Scientist: The target is a putative transcriptional regulator from Marinitoga: MLEELMKILADKTRLRILNLLFYRPHCVCELTKILDLPQSTVSRHISKMRLIGIIMPKKMGTLTKYSINDKIANKFIFFNYLKHDLFNEYSEDIERSKEYVVLDNNCNL

The starting nanobody, numbered sequentially along its chain, is: QLQLVESGGGLVQAGGSMRLSCAASRNIIDYAMGWHRQAPGKQRELVAKIAGHRINYADSVKGRFTISRDNTKNTVYLQMNSLKVEDTAVYYCAAALYYGGELYWGQGTQVTVSS

Modelled complex:
């Protein structure tokens, strides 16, 4: 588990996604806007992170949002420090997260 | 727990102007705020959103409507200019926490644009 987790964390885009998901749940459309990346790129990273179980899907109306799997995040004490370091490193992404809040059940940004 | 109350609606002639207000029961600094409308027989649609430094408008109202917020008064406004008959709808104030969470809706205020 730990080695696989470190391999997932060794990617800038996945670190940016992780930071955003520590902040709040997000759907893929929000992540594509916040990160300014193609949906296919974001979806590929989400799939990798979901396969190792660090994130999990959550149905919210007709939207699927992704959130941190707290069972995995709480298993490793270093996540507490990583959360703080990611927030500081990628604070611009957090500001964009506020700007791209979805106000309905359809990803209307 | 957040309550939103719209006001300022009514009857107006085409080409006229109207300003809607939405008073919130709590501080709105941590909320994205917006206006939706629902015409008879149609689905509710987003009209305008203000979230952080970003403002978005539906294409049908760009250049005619302006959303603004006053966090000190816990109030959001929709200035509607150059009104058209097709702007006739019930207008709803909406709010969502920046940190995720539930959508909050007002009761709605009727706007009727006559030719």
């Amino acid at each position: 588990m730990l080695e696989e987790l470190m391999k997932i964390l060794a990617d800038k885009t996945r670190l940016r996604i992780l930071n955003l998901l520590f902040y709040r749940p997000h759907c893929v459309c929000e992540l594509t806007k916040i990160l300014d990346l193609p949906q296919s790129t974001v979806s590929r990273h989400i799939s990798k992170m979901r396969l190792i179980g660090i994130i999990m899907p959550k149905k919210m109306g007709t939207l699927t949002k992704y959130s941190i799997n707290d069972k995995i995040a709480n298993k490793f004490i270093f996540f507490n420090y990583l959360k703080h370091d990611l927030f500081n490193e990628y604070s611009e992404d957090i500001e964009r997260s506020k700007e791209y809040v979805v106000l309905d059940n359809n990803c209307n940004l | 727990q957040l309550q939103l109350v719209e006001s300022g609606g009514g009857l107006v002639q085409a080409g006229g102007s109207m300003r809607l207000s939405c008073a919130a029961s709590r501080n709105i600094i941590d909320y994205a705020m917006g206006w939706h409308r629902q015409a008879p027989g149609k689905q509710r649609e987003l009209v305008a959103k203000i979230a952080g430094h970003r403002i978005n408008y539906a294409d049908s109202v760009k250049g005619r409507f302006t959303i603004s917020r006053d966090n000190t008064k816990n109030t959001v406004y929709l200035q509607m200019n150059s009104l058209k008959v097709e702007d006739t709808a019930v207008y709803y104030c909406a709010a969502a926490l920046y940190y995720g969470g539930e959508l909050y809706w007002g009761q709605g205020t009727q706007v009727t644009v006559s030719s």

Colleague: All the structures and binding effects we discuss are predicted, and none is measured.

Scientist: What does G52K do in the binder's CDR2?

Colleague: Gly52 only grazes target Glu99. The mutant scores above the start and becomes the incumbent. Lys52 forms a salt bridge with target Glu95 and, despite the like charge, rests against target Lys98, with a hydrogen bond between their backbones. Binder His36, Lys49 and His53 also gain hydrogen bonds. A long side chain probably helps by reaching along this target helix.

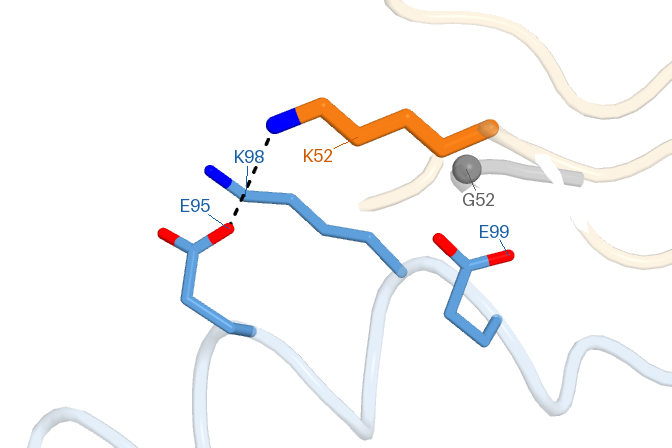
G52K is shown with the old residue in gray, the new side chain in orange, and target Glu95, Lys98 and Glu99 in blue. Throughout, dashed lines are the polar contacts of just the one model drawn; only those that persist from model to model count as bonds in the text.

Scientist: And K52H, at the same position?

Colleague: That replaces the lysine touching target Glu95 and Lys98. The mutant is predicted to bind far worse, so Lys52 stays. No reliable binding arrangement emerges, but histidine is shorter, stiffer and mostly neutral, and may be unable to follow the helix surface as lysine does.

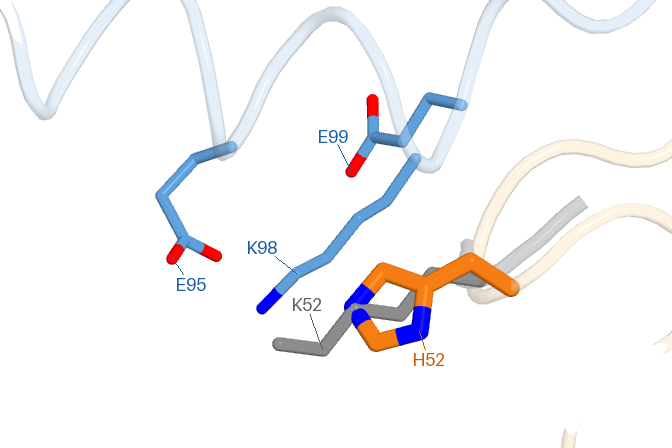
K52H is shown with target Glu95, Lys98 and Glu99.

Scientist: What about G100T in CDR3?

Colleague: Gly100 lightly brushes target Arg24 and Pro25. This mutant scores far above the incumbent and replaces it. Threonine hardly touches those residues either, so its own contacts don't explain the gain. Elsewhere, binder His36 now hydrogen-bonds to target Asp104, binder Lys49 trades a bond to the target's Asn108 backbone for one to the Glu99 backbone, and binder Ala96 takes over from Ala32 against target Val101. Threonine may shape the loop so that the whole binder sits better.

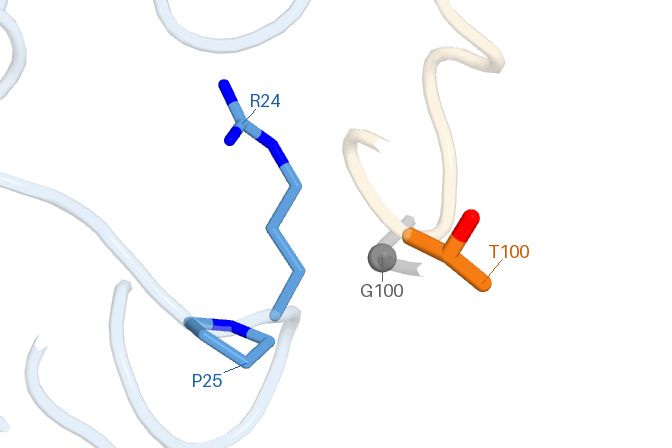
G100T is shown beside target Arg24 and Pro25.

Scientist: How do K49R, T100N and L103R fare together?

Colleague: In CDR2, Lys49 hydrogen-bonds to the target backbone at Glu99 and Val101 and lies against target Leu103. In CDR3, Thr100 skims target Arg24 and Pro25, while the binder's own Leu103 meets target Leu103 and Asp104. The combination is predicted to be severely damaging and is dropped. It gives no dependable complex. The arginines might crowd target Leu103, though no single substitution can be blamed.

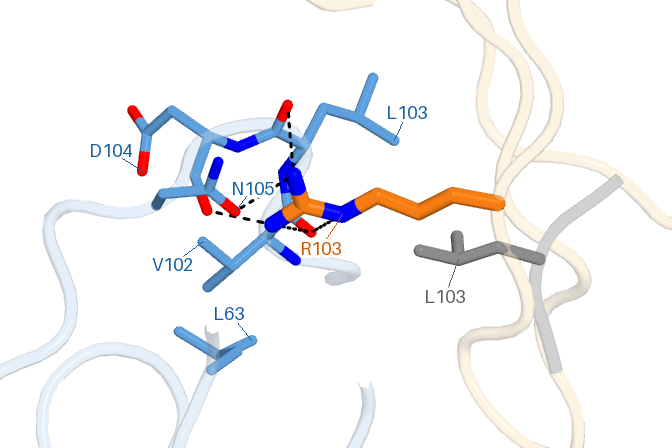
Binder L103R is shown with target Leu63, Val102, Leu103, Asp104 and Asn105.

Scientist: What happens with T100I alone?

Colleague: Thr100 has just that faint contact with target Arg24 and Pro25. Isoleucine scores far below it, so threonine stays. Ile100 grazes only Pro25, binder His36 and Lys49 lose their bonds to target Asp104 and Glu99, and binder Leu46 leaves target Asn108. Both side chains branch near the backbone, so threonine's advantage probably involves its hydroxyl or smaller size.

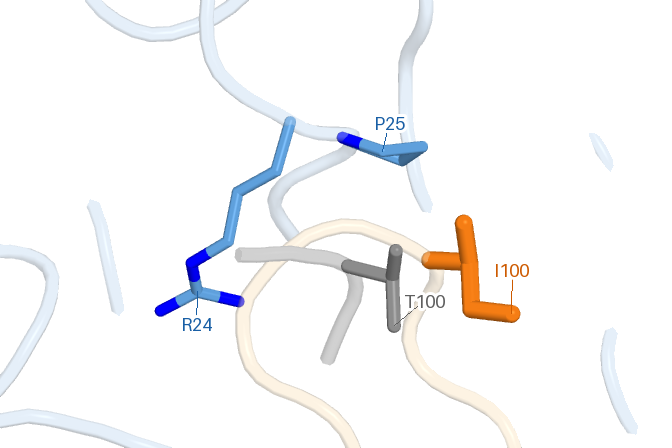
T100I is shown beside target Arg24 and Pro25.

Scientist: Back in CDR2, what does H53R do?

Colleague: His53 leans on target Glu99 and hydrogen-bonds to it through both backbone and side chain. The substitution is predicted to be tolerated, with no real gain, and the incumbent stands. Arg53 keeps only the backbone bond, which suggests that the histidine ring contributes little.

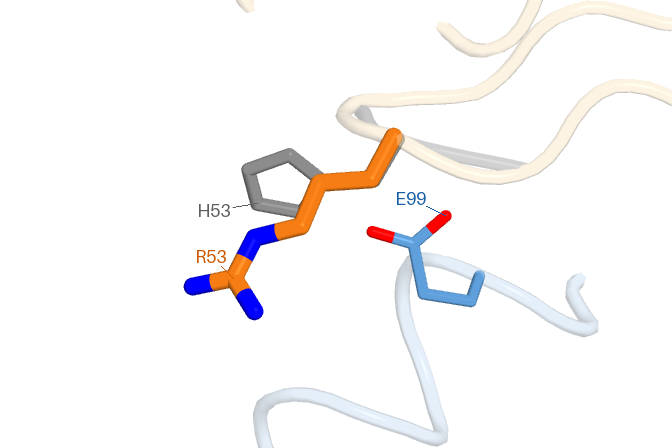
H53R is shown with target Glu99.

Scientist: And R54V with N56W and L103S?

Colleague: In CDR2, Arg54 lies across target Glu99 and Tyr100, its backbone bonding to Glu99, and Asn56 just reaches target Leu109. Binder Leu103 contacts target Leu103 and Asp104. The mutant is predicted to bind far worse and is set aside. It cannot be placed with confidence. Lost packing or a bulky tryptophan could be responsible, but their effects aren't separable.

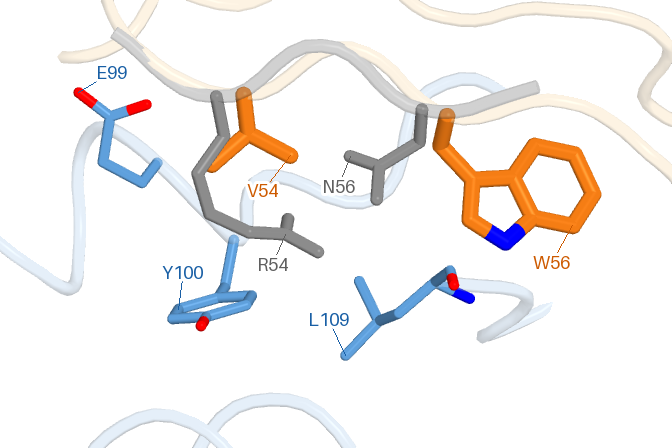
R54V and N56W are shown with target Glu99, Tyr100 and Leu109.

Scientist: What about G34F in CDR1?

Colleague: Gly34 makes marginal contact with target Leu103. The mutant scores far below the incumbent, which keeps its glycine. There is no trustworthy complex to inspect, but the missing side chain may leave room for the target's leucine that a phenyl ring would take away.

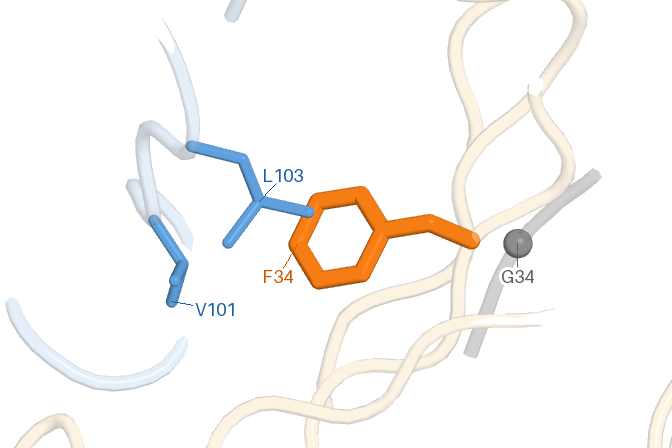
G34F is shown with target Val101 and Leu103.

Scientist: How does K49F come out?

Colleague: Lys49 bonds to the target backbone at Glu99 and Val101 and flanks target Leu103. Phenylalanine is predicted to be highly damaging, so lysine remains. The mutant finds no convincing position on the target. A ring could offer greasy contact, but it cannot donate hydrogen bonds to backbone carbonyls, which is probably an important part of lysine's job.

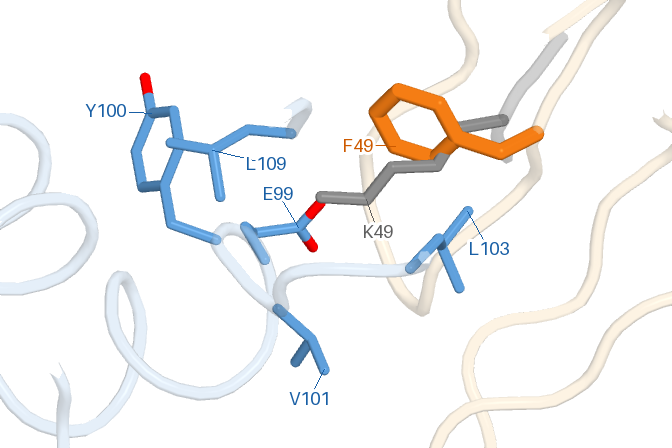
K49F is shown with target Glu99, Tyr100, Val101, Leu103 and Leu109.

Scientist: And A96W in CDR3?

Colleague: Ala96 sits against target Val101. With tryptophan, the binder is predicted to bind much worse, and alanine is kept. The resulting geometry is uncertain. A methyl group likely fills the available space already, leaving none for an indole.

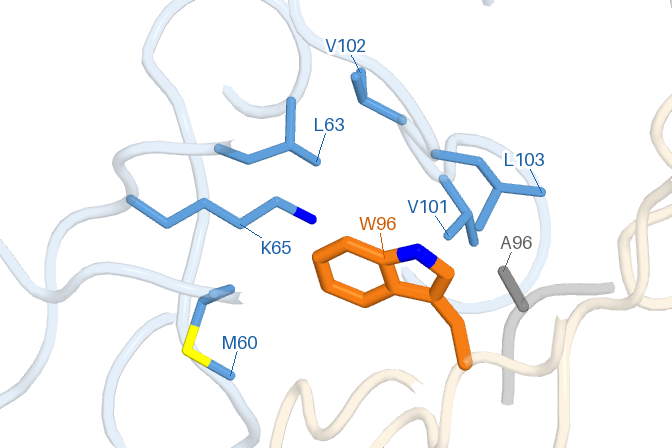
A96W is shown with target Met60, Leu63, Lys65, Val101, Val102 and Leu103.

Scientist: What if H53N, Y98E and G101W come together?

Colleague: His53 bonds to target Glu99. In CDR3, Tyr98 rests on target Lys98 and uses its backbone to bond to target Tyr23 and Arg24, while Gly101 skirts target Arg24, Lys65 and Val101. This mutant scores far below the incumbent and goes no further. No clear binding mode appears. Losing the tyrosine ring or adding bulk at the glycine are both plausible causes, neither tested alone.

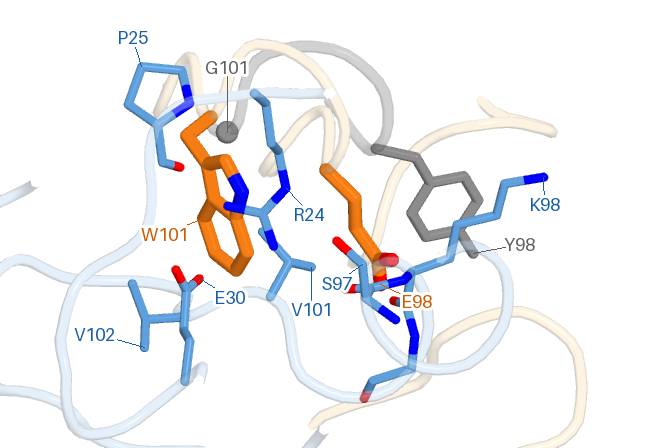
G101W and Y98E are laid onto the earlier design's pose, with target residues including Arg24, Pro25, Lys98 and Val101.

Scientist: How about K52S, Y99G and T100N?

Colleague: Lys52 pairs with target Glu95 near target Lys98, CDR3's Tyr99 lies against target Tyr23, and Thr100 brushes target Arg24 and Pro25. The mutant is predicted to bind worse, so the incumbent holds. The new residues make only glancing contacts, and binder His36, Leu46 and His53 lose interactions too. The cost may be spread across the substitutions.

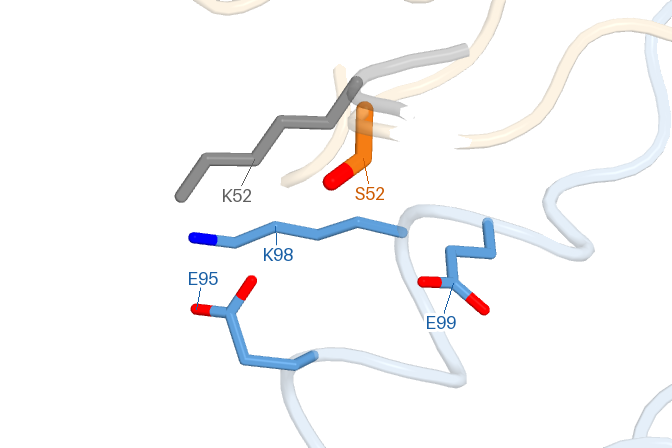
K52S is shown with target Glu95, Lys98 and Glu99.

Scientist: What do R54N, A94M and Y99F do?

Colleague: Arg54 covers target Glu99 and Tyr100, Ala94 in CDR3 scarcely reaches target Leu103, and Tyr99 meets target Tyr23. Together the substitutions are predicted to be very damaging, and none is kept. With no reliable complex, I can only suggest that shortening residue 54 sacrifices packing or that methionine crowds the target's leucine.

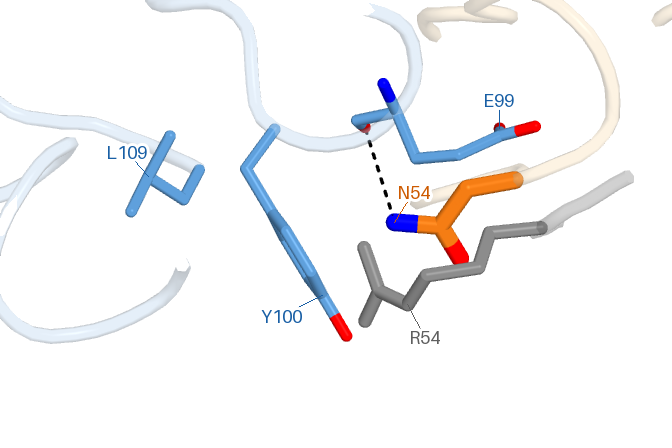
R54N is shown with target Glu99, Tyr100 and Leu109.

Scientist: And H53T by itself?

Colleague: His53 has its packing and hydrogen bonds with target Glu99. The mutant scores about level with the incumbent, which stays. Thr53 preserves both kinds of bond, and binder Lys52 adds packing against target Lys98 and a backbone bond to target Glu99. Extra contacts, then, need not improve the prediction.

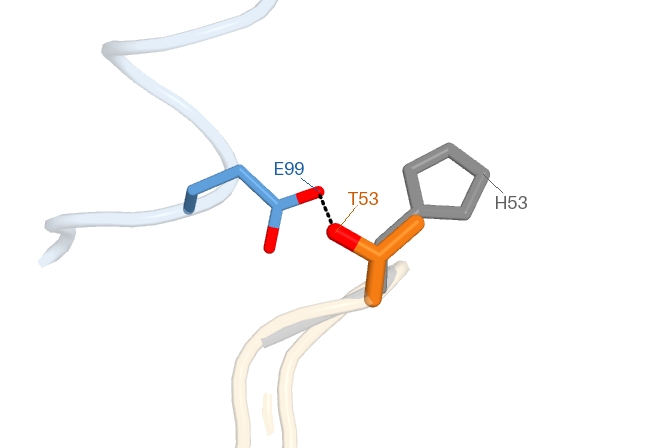
H53T is shown with target Glu99.

Scientist: What about A95W in CDR3?

Colleague: Ala95 is only just in contact with target Leu103. The mutant scores far below the incumbent and is discarded. Trp95 has no lasting contact with the target. Binder Ala32 moves against target Val101 and Leu103, and binder His36 swaps target Asp104 for the Leu103 backbone. Binder Leu46 and Lys49 let go of target Asn108 and Glu99. These losses match those of T100I, suggesting that the bulk shifts the binder's seating indirectly.

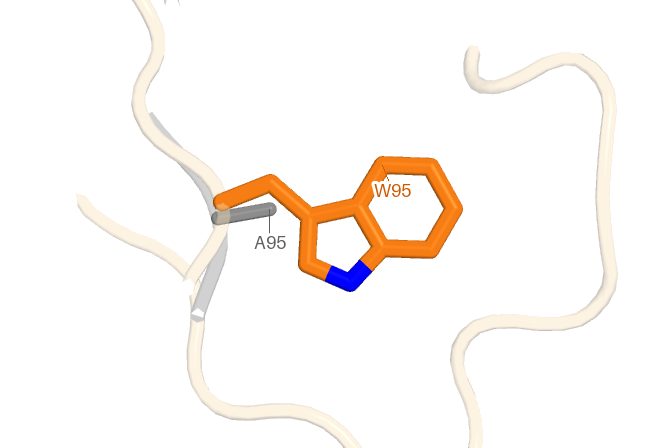
A95W is shown with the old binder laid onto the new pose and no target residue near enough to draw.

Scientist: How do H53S, Y99S and L103N fare?

Colleague: His53 bonds to target Glu99, Tyr99 contacts target Tyr23, and binder Leu103 lies against target Leu103 and Asp104. The combination is predicted to be advantageous and becomes the incumbent. Both serines touch the target only lightly, but Asn103 hydrogen-bonds to the target backbone at Val102 and Asp104 while still meeting Leu103. Binder Lys52 loses its salt bridge and settles against target Lys98 and Glu99, and binder Lys49 and Arg54 each give up a bond to Glu99. Satisfying the target loop's backbone may outweigh those losses, though this mutant cannot assign the credit.

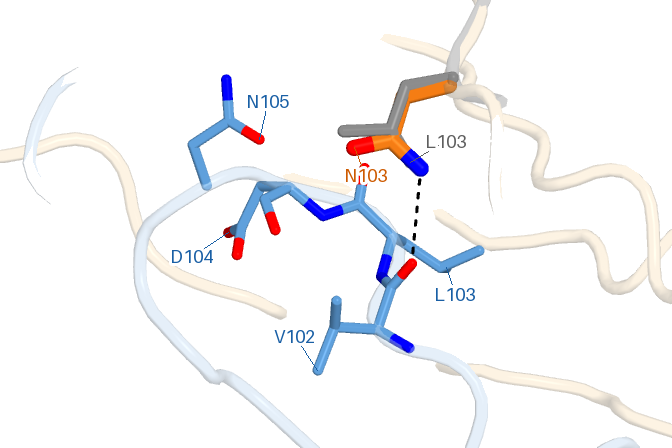
Binder L103N is shown with target Val102, Leu103, Asp104 and Asn105.

Scientist: What does N56F do in CDR2?

Colleague: Asn56 grazes target Leu109. Phenylalanine is predicted to be tolerated, without benefit, so the incumbent is unchanged. The ring finds no consistent partner on the target, probably because this position lies at the rim of the interface.

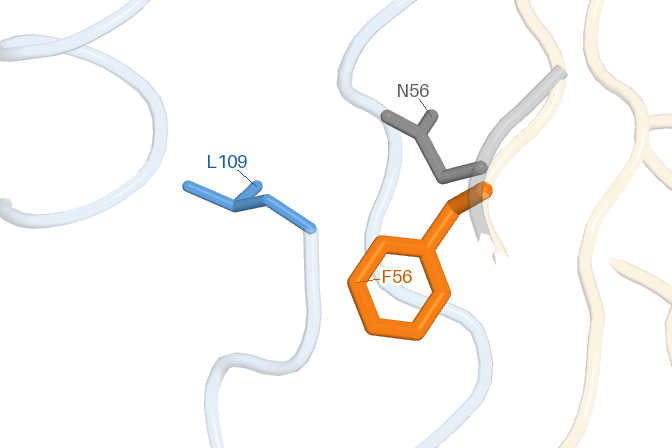
N56F is shown with target Leu109.

Scientist: And K52S, T100N and N103L together?

Colleague: Lys52 rests on target Lys98 and Glu99, Thr100 skims target Arg24 and Pro25, and Asn103 bonds to the target backbone at Val102 and Asp104. The mutant is predicted to bind far worse and isn't carried forward. Leucine retains packing but cannot make asparagine's side-chain bonds, while Ser52 and Asn100 hardly engage. Binder Tyr98 loses its bond to target Arg24, and binder Arg54 trades a bond to target Glu99 for one to Tyr100. This fits a useful role for Asn103, although the other two substitutions also appeared in an earlier mutant that lost ground.

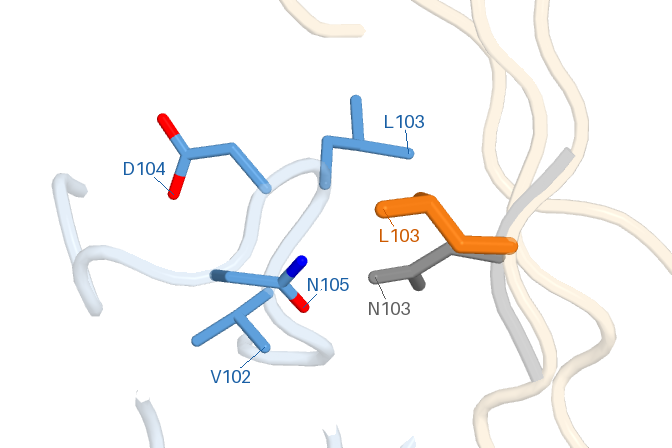
Binder N103L is shown with target Val102, Leu103, Asp104 and Asn105.

Scientist: Which design comes out best overall?

Colleague: The one carrying G52K, H53S, Y99S, G100T and L103N scores far above the start, with a confidently predicted interface. Its sequence is: QLQLVESGGGLVQAGGSMRLSCAASRNIIDYAMGWHRQAPGKQRELVAKIAKSRINYADSVKGRFTISRDNTKNTVYLQMNSLKVEDTAVYYCAAALYSTGENYWGQGTQVTVSS

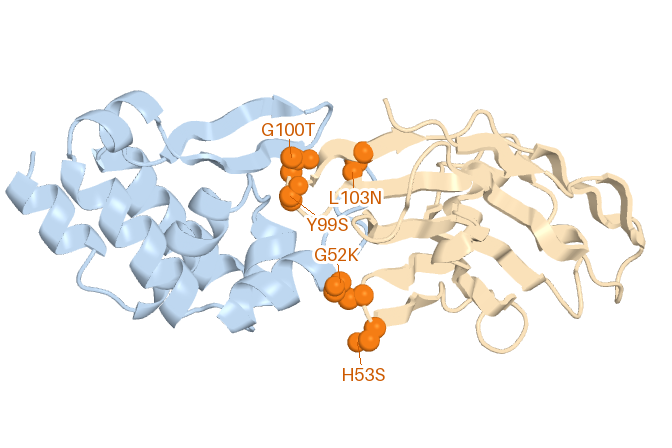
The final complex is shown with the target in pale blue, the binder in pale orange and side chains that differ from the start as orange spheres.

Scientist: So what does this target want from a binder?

Colleague: The predictions favor gripping the target from Lys98 to Asp104, where a helix gives way to a loop. Along the loop, they favor side chains that both pack and hydrogen-bond: binder Lys49 and Asn103 bond to its backbone, framework His36 bonds to target Asp104, and all three touch target Leu103. Framework Leu46 and Trp105 add packing against target Asn108 and Asp104. Along the helix, the preference is for the binder's long Lys52 and Arg54 beside a small Ala51. The binder's aromatic Tyr98 spans target Lys98 and Val101, though it and Arg54 were only changed in combinations.

The predictions also favor small residues at binder positions 34, 95 and 96, and threonine at 100 despite its minimal contact. Positions 53 and 56 are permissive, and 99 can do without a ring, at least in the best combination. What they disfavor in the binder is aromatic bulk at 34, 49, 95 or 96, histidine at 52 and isoleucine at 100.